Interviewer: The target is the carrier domain of squalestatin tetraketide synthase from Phoma sp.: EAIDVVGRAITAKLATMFLIAAESIIASKSLSEYGVDSLVAVELRNWLAAQLSSDVSVFDVTQSQSLTALATTVATKS

The starting nanobody, numbered sequentially along its chain, is: QVQLVESGGGLVQAGGSLRLSCAASGSSGRIIAMGWYRQAPGKQRELVAAIRSNGIINYADSVKGRFTLSRDNAKNTVYLQMNSLKPEDTAVYYCNVYAGGQYWGQGTQVTVSS

The predicted pose of the binder on its target:
């Protein structure tokens, strides 16, 4: 479904930004538990707007309780 | 653009140590992550260690306890201290940086003789 596709895309992007394997990203873990800082949040928001046409804010990124929750918000706002 | 300068590779006997360095320059003020990948002949390139802007470091299982990644933020430079080297560590080591895109160094050869 669309949320699963978006979630996999976000996971792949985070892995690329962090220079790690995608398998190291745990979908149920919150972005704050991953230590997503303002640099990462801005980069991710910009990528979401450009590549997925999703009108999320930096606040939407930083407030999400999990990658799955973020994927839901991204899909809703695209 | 980001330019990467790698150094520190070479030939060393098993059990020995080497220290790799990688300095990033150019549009490097927005570095999200820096680290090292390696590629042995006939194998796929694999993560060795990477450090994020928030200081979190990820290591490959095969190097944990033997390799230490550190960063000098003032110089946008990372160092890979490689101790207790094994012949299996023989590879080309590539500096890797994410800063608005992914950038790779030219690679430096590390050869560990038995």
């Amino acid at each position: 479904e669309a949320i699963d596709v978006v979630g996999r895309a976000i996971t792949a992007k985070l892995a690329t930004m962090f220079l790690i394997a995608a398998e190291s990203i745990i979908a149920s873990k919150s972005l704050s538990e991953y230590g997503v800082d303002s640099l990462v949040a801005v980069e991710l928001r910009n990528w979401l707007a450009a590549q997925l046409s999703s009108d999320v804010s930096v606040f939407d990124v930083t407030q999400s309780q999990s990658l799955t929750a973020l994927a839901t918000t991204v899909a809703t706002k695209s | 653009q980001v330019q990467l300068v790698e150094s520190g590779g070479g030939l060393v006997q098993a059990g020995g140590s080497l220290r790799l360095s990688c300095a990033a320059s150019g549009s490097s003020g927005r570095i999200i992550a820096m680290g090292w990948y390696r590629q042995a002949p006939g194998k796929q390139r694999e993560l060795v260690a990477a450090i994020r802007s928030n200081g979190i470091i990820n290591y490959a299982d095969s190097v944990k306890g033997r390799f230490t990644l550190s960063r000098d933020n003032a110089k946008n430079t990372v160092y890979l201290q490689m101790n207790s080297l094994k012949p299996e560590d023989t590879a080309v080591y590539y500096c890797n940086v994410y800063a608005g895109g992914q950038y790779w160094g030219q690679g430096t050869q590390v050869t560990v003789s038995s």

All structures and binding effects discussed here come from computation rather than measurement.

The first variant combines I32->F, N96->F and V97->Y in the binder. What happens?

Designer: Originally, I32 in CDR1 rests against target M17, F18, V40 and E43, while in CDR3, N96 contacts target L19 and V97 grazes it. The variant ranks far worse than the starting design, which remains the incumbent. No reliable bound arrangement emerges. Three new aromatic rings may overcrowd the interface, but their effects cannot be separated.

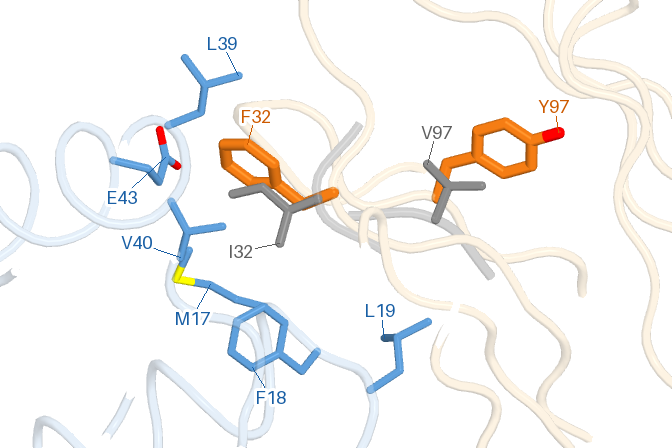
Binder I32->F and V97->Y near target M17, F18, L19 and V40, with old side chains gray, new ones orange and target residues blue. The close-ups each come from a single predicted structure, whose polar contacts are dashed; some don't hold up in repeat predictions, and the text doesn't count them.

Interviewer: What about I32->V with R52->L and N54->I?

Designer: Besides trimming I32, this alters CDR2, where R52 lies against target F18 and hydrogen-bonds to the backbone of target Y34 and G35, and N54 bonds to that same glycine. The result is a far poorer predicted binder. V32 keeps only target F18 and V40, while L52 and I54 touch F18 and G35, respectively, without hydrogen bonds. Binder Y37 and S53 lose their bonds too, although R30 gains a salt bridge to target D37. The combined losses probably outweigh that gain.

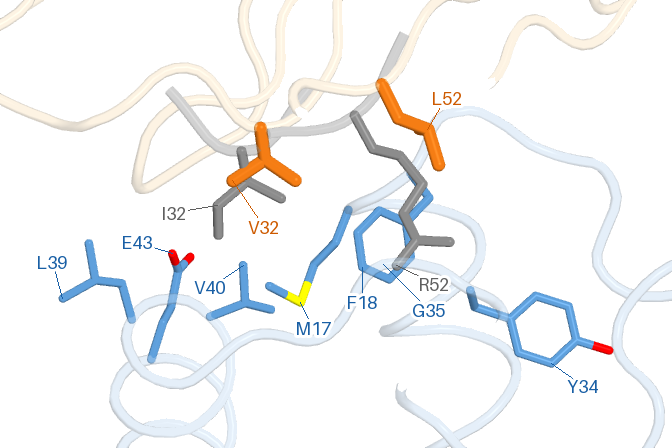
Binder I32->V and R52->L beside target M17, F18, Y34, G35 and V40.

Interviewer: How does Q102->K in CDR3 fare?

Designer: The glutamine only brushes target T16 and L19. With lysine the design ranks better and becomes the incumbent, so K102 is carried forward. It settles against both residues, though binder A50 loses contact with L19. No new salt bridge appears, which suggests that lysine helps through its long hydrocarbon stem lying along these side chains.

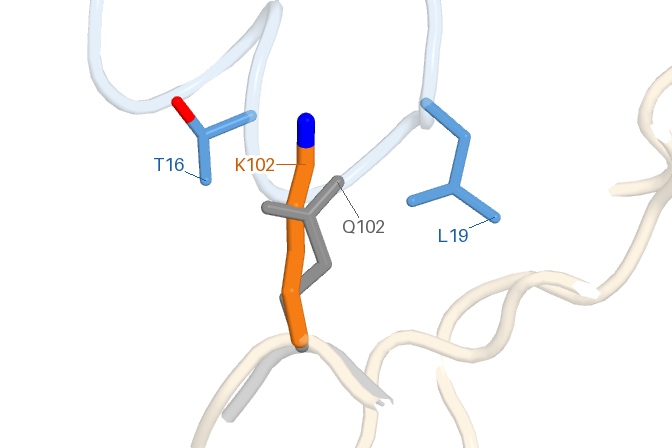
Binder Q102->K with target T16 and L19.

Interviewer: And I31->V in CDR1?

Designer: I31 makes only glancing contact with target L39. The ranking is essentially unchanged, and the incumbent keeps isoleucine. Valine skims L39 just as lightly, so the missing carbon probably contributes little to the interface.

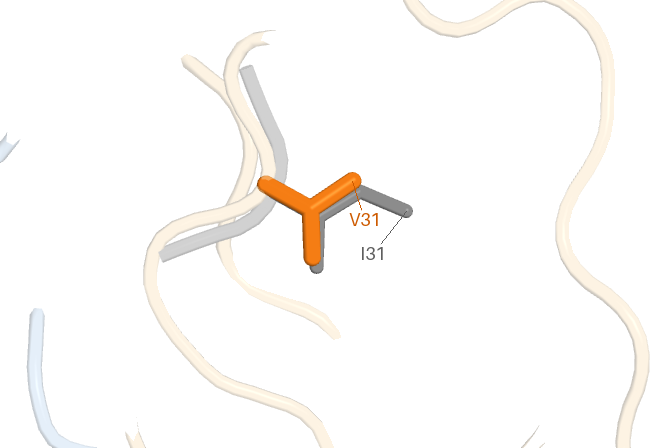
Binder I31->V, with no target residue close enough to be drawn.

Interviewer: What does Y98->S do?

Designer: This CDR3 tyrosine hydrogen-bonds to target K13 and E43 and presses against T16, M17, L19 and E43. Replacing it is predicted to destabilize the complex greatly. Serine bonds to the backbone of target M17 and still touches M17 and L19, but no longer reaches the others. Binder A50 regains target L19, while I32 loses target V40 and Y37 loses its bond to the L19 backbone. A hydroxyl apparently needs the ring's reach and surface to serve here.

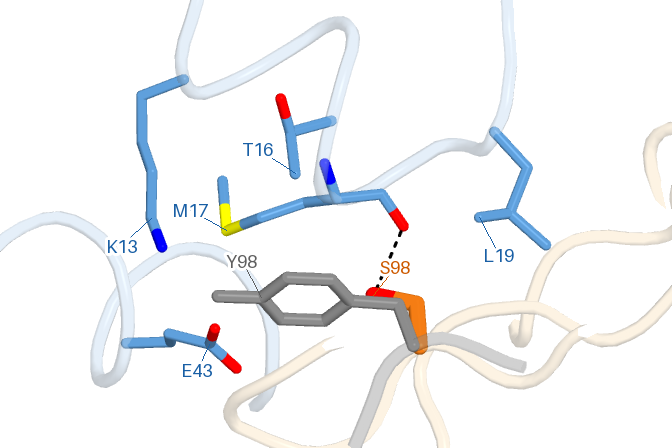
Binder Y98->S among target K13, T16, M17, L19 and E43.

Interviewer: Suppose S53->D, N58->P and G100->I come together?

Designer: In the incumbent, S53 hydrogen-bonds to target D37, N58 leans on target I20, and G100 scarcely meets target E43. This combination ranks far worse and cannot be placed on the target with confidence. Aspartate could repel D37, proline could distort the binder's strand, and isoleucine could restrict CDR3, but these remain guesses from general chemistry.

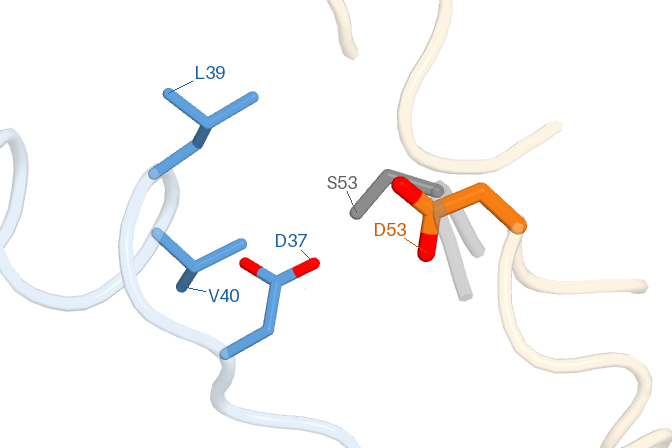
Binder S53->D near target D37, L39 and V40.

Interviewer: What comes of I32->S alone?

Designer: The incumbent's isoleucine spans target M17, F18, L39, V40 and E43. Serine makes it a poorer predicted binder. A hydrogen bond to the M17 backbone replaces that packing, and binder L47 picks up target I20. The likely lesson is that a small polar side chain cannot cover this mostly hydrophobic patch, even when it finds a bonding partner.

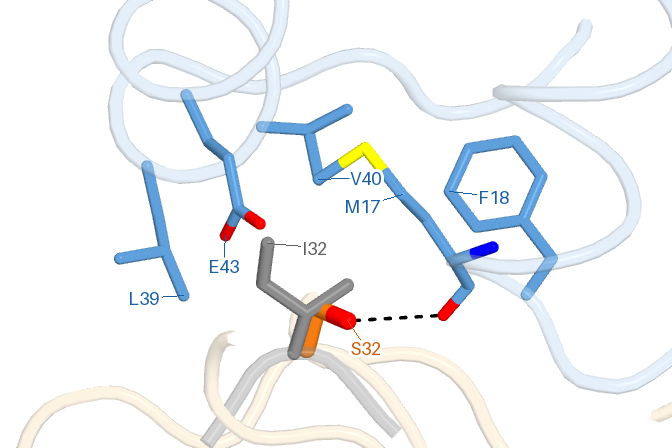
Binder I32->S with target M17, F18, L39, V40 and E43.

Interviewer: N96->D introduces a negative charge. How does it compare?

Designer: Binder N96 sits against target L19. The variant ranks about level with the incumbent and is not adopted. Aspartate keeps that contact, although binder I32 slips off target F18. The two side chains are similar in shape, which may matter more here than their charge.

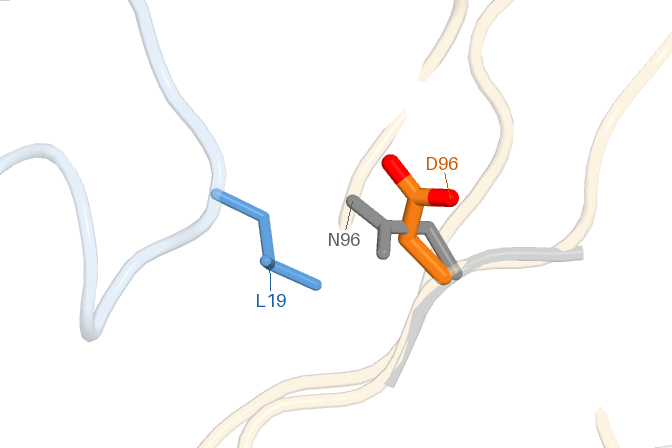
Binder N96->D beside target L19.

Interviewer: How about the binder substitutions G35->P, R52->Q and S53->T?

Designer: The binder's G35 lightly touches target L19, R52 engages target F18 and the Y34 backbone, and S53 bonds to target D37. Together the substitutions are predicted to destabilize the complex severely. There is no trustworthy pose from which to read contacts. Proline may disturb the binder's fold, and glutamine may lack arginine's reach, but neither is tested alone.

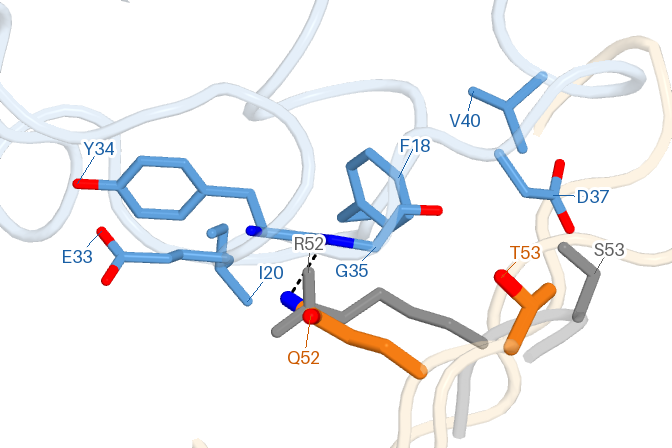
Binder R52->Q and S53->T near target F18, Y34, G35 and D37.

Interviewer: What happens with I32->F, R52->K and N96->I?

Designer: These binder positions cover, respectively, the target patch around M17 and V40, target F18 and Y34, and target L19. The variant ranks far worse. F32 retains M17, V40 and E43 but loses F18 and L39. K52 touches F18 and Y34 without the backbone bond, and I96 stays on L19. Binder Y37 and S53 also lose their hydrogen bonds. Preserving hydrophobicity at 32 and charge at 52 seems insufficient in this combination, perhaps because the new shapes shift the fit.

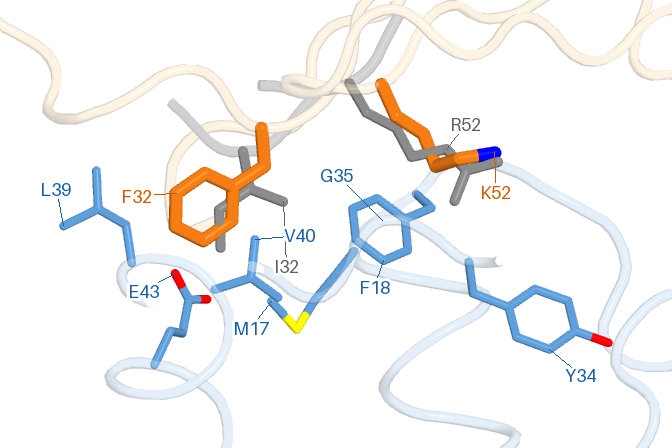
Binder I32->F and R52->K with target M17, F18, Y34, L39 and V40.

Interviewer: And if the substitution is N54->G?

Designer: The asparagine hydrogen-bonds to the backbone of target G35. Removing it makes no appreciable difference to the ranking, so the incumbent stands. Glycine just grazes target D37, and binder L47 gains contact with target I20. The bond appears dispensable, or else the new contact offsets it.

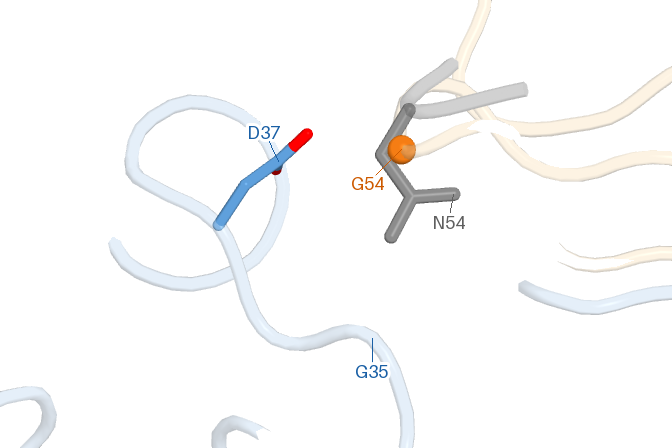
Binder N54->G near target G35 and D37.

Interviewer: Where does the combination of A33->V, R52->Q and Y98->F land?

Designer: Binder A33 nestles against target F18 and L19, R52 holds F18 and the Y34 backbone, and Y98 bonds to target K13 and E43. This is a much poorer predicted binder, with no dependable placement on the target. Phenylalanine lacks tyrosine's hydroxyl, valine may crowd a tight space, and glutamine is shorter than arginine. Any of these could contribute.

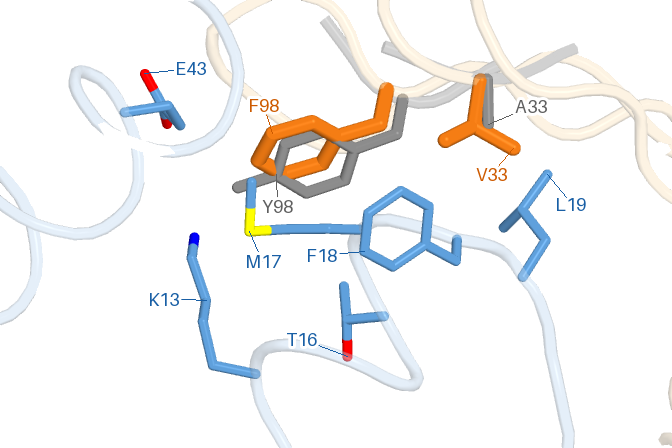
Binder Y98->F and A33->V among target K13, M17, F18, L19 and E43.

Interviewer: What about A33->S by itself?

Designer: Again, the alanine lies against target F18 and L19. Predicted binding stays about the same, and alanine is retained. Serine preserves both contacts and adds a hydrogen bond to the backbone of target M17. It seems small enough to fit, while the bond may only repay the cost of taking its hydroxyl out of water.

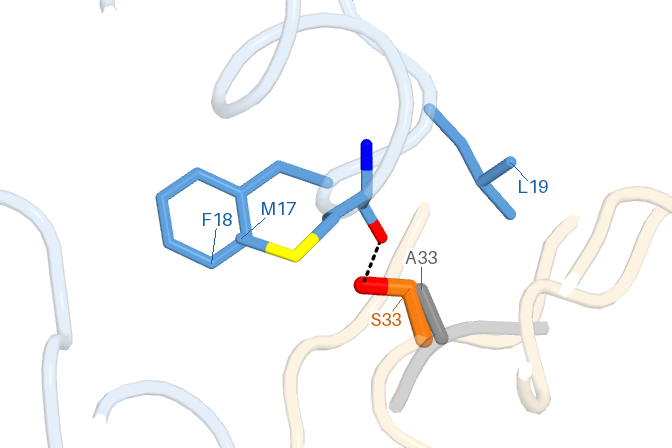
Binder A33->S beside target M17, F18 and L19.

Interviewer: How does the design respond to Y98->V?

Designer: The tyrosine lies across target T16, M17 and L19 while bonding to K13 and E43. With valine the design ranks far worse, and its bound position is too uncertain to describe. Taken with the serine result, this suggests that neither a small polar group nor a short hydrophobic one can replace a long aromatic side chain with a polar tip.

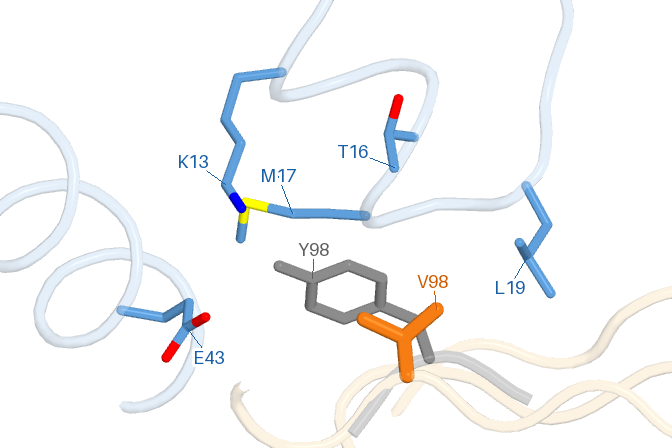
Binder Y98->V with target K13, T16, M17, L19 and E43.

Interviewer: What is the effect of N54->D?

Designer: The incumbent's N54 still bonds to the backbone of target G35. Aspartate is predicted to destabilize the complex. The bond disappears, leaving faint contact with target G35 and D37. Because glycine also gives up that bond without a penalty, the likelier cause is the negative charge placed near D37.

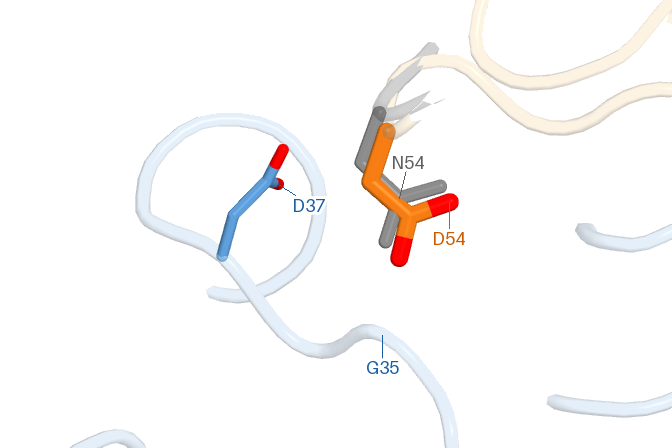
Binder N54->D next to target G35 and D37.

Interviewer: And R30->P together with S53->A and N54->H?

Designer: Binder R30 rests on target L39, while S53 and N54 hydrogen-bond to target D37 and the G35 backbone, respectively. The variant is a better predicted binder and becomes the incumbent. P30 keeps the L39 contact, but both bonds vanish: A53 only brushes target G35 and D37, and H54 skims target S32 and D37. Elsewhere, binder L47 gains target I20 and A50 regains target L19. Proline may stiffen CDR1, or the binder may sit more snugly on those hydrophobic residues. The contacts do not settle which, and no single substitution can take the credit.

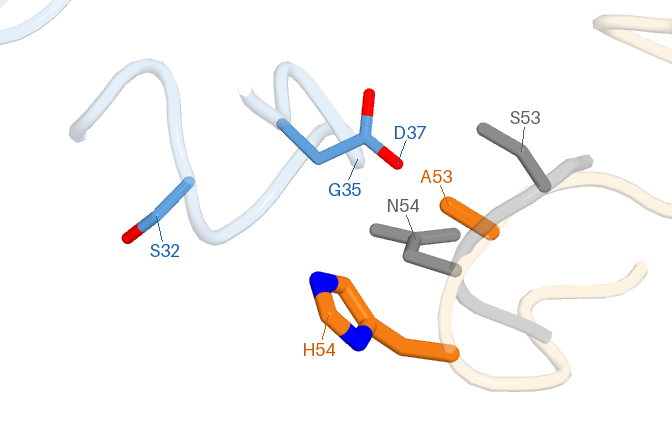
Binder S53->A and N54->H near target S32, G35 and D37, with the old binder laid onto the new pose.

Interviewer: Which design is best overall?

Designer: The one carrying R30->P, S53->A, N54->H and Q102->K. It ranks better than the start, and its interface is predicted with confidence. Its sequence is: QVQLVESGGGLVQAGGSLRLSCAASGSSGPIIAMGWYRQAPGKQRELVAAIRAHGIINYADSVKGRFTLSRDNAKNTVYLQMNSLKPEDTAVYYCNVYAGGKYWGQGTQVTVSS

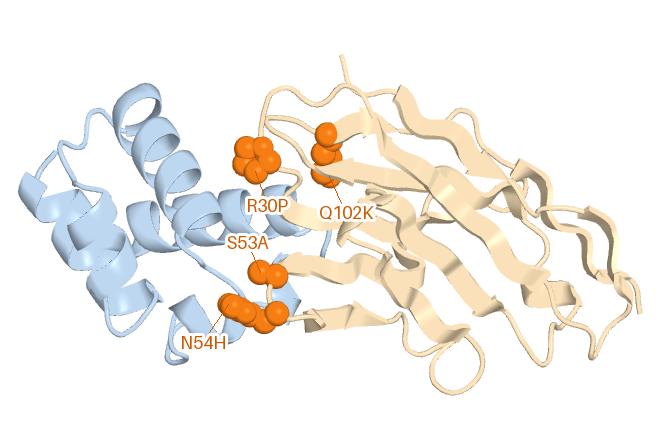
The whole final complex, with the target pale blue, the binder pale orange and side chains that differ from the start as orange spheres.

Interviewer: So what does this target want from a binder?

Designer: The predictions favor close coverage of the target's hydrophobic M17, F18, L19, I20, L39 and V40. On the binder, that means isoleucine at 32, a small residue such as alanine or serine at 33, and lysine at 102 lying along target T16 and L19. Binder P30, L47, A50, N58 and N96 complete the packing, with aspartate tolerated at 96.

They also favor tyrosine at binder 98, reaching target K13 and E43. The best design keeps binder Y37 and R52 bonded to the target backbone at L19 and Y34, although the case for arginine rests on variants with several substitutions. Binder positions 31 and 54 are more forgiving, and the hydrogen bonds from 53 and 54 can be given up in a suitable combination.

The predictions argue against shrinking binder Y98, putting serine at 32, or placing a negative charge near target D37. Less certainly, they disfavor combinations that add bulk at binder 32, 33 or 96, or introduce proline at 35 or 58.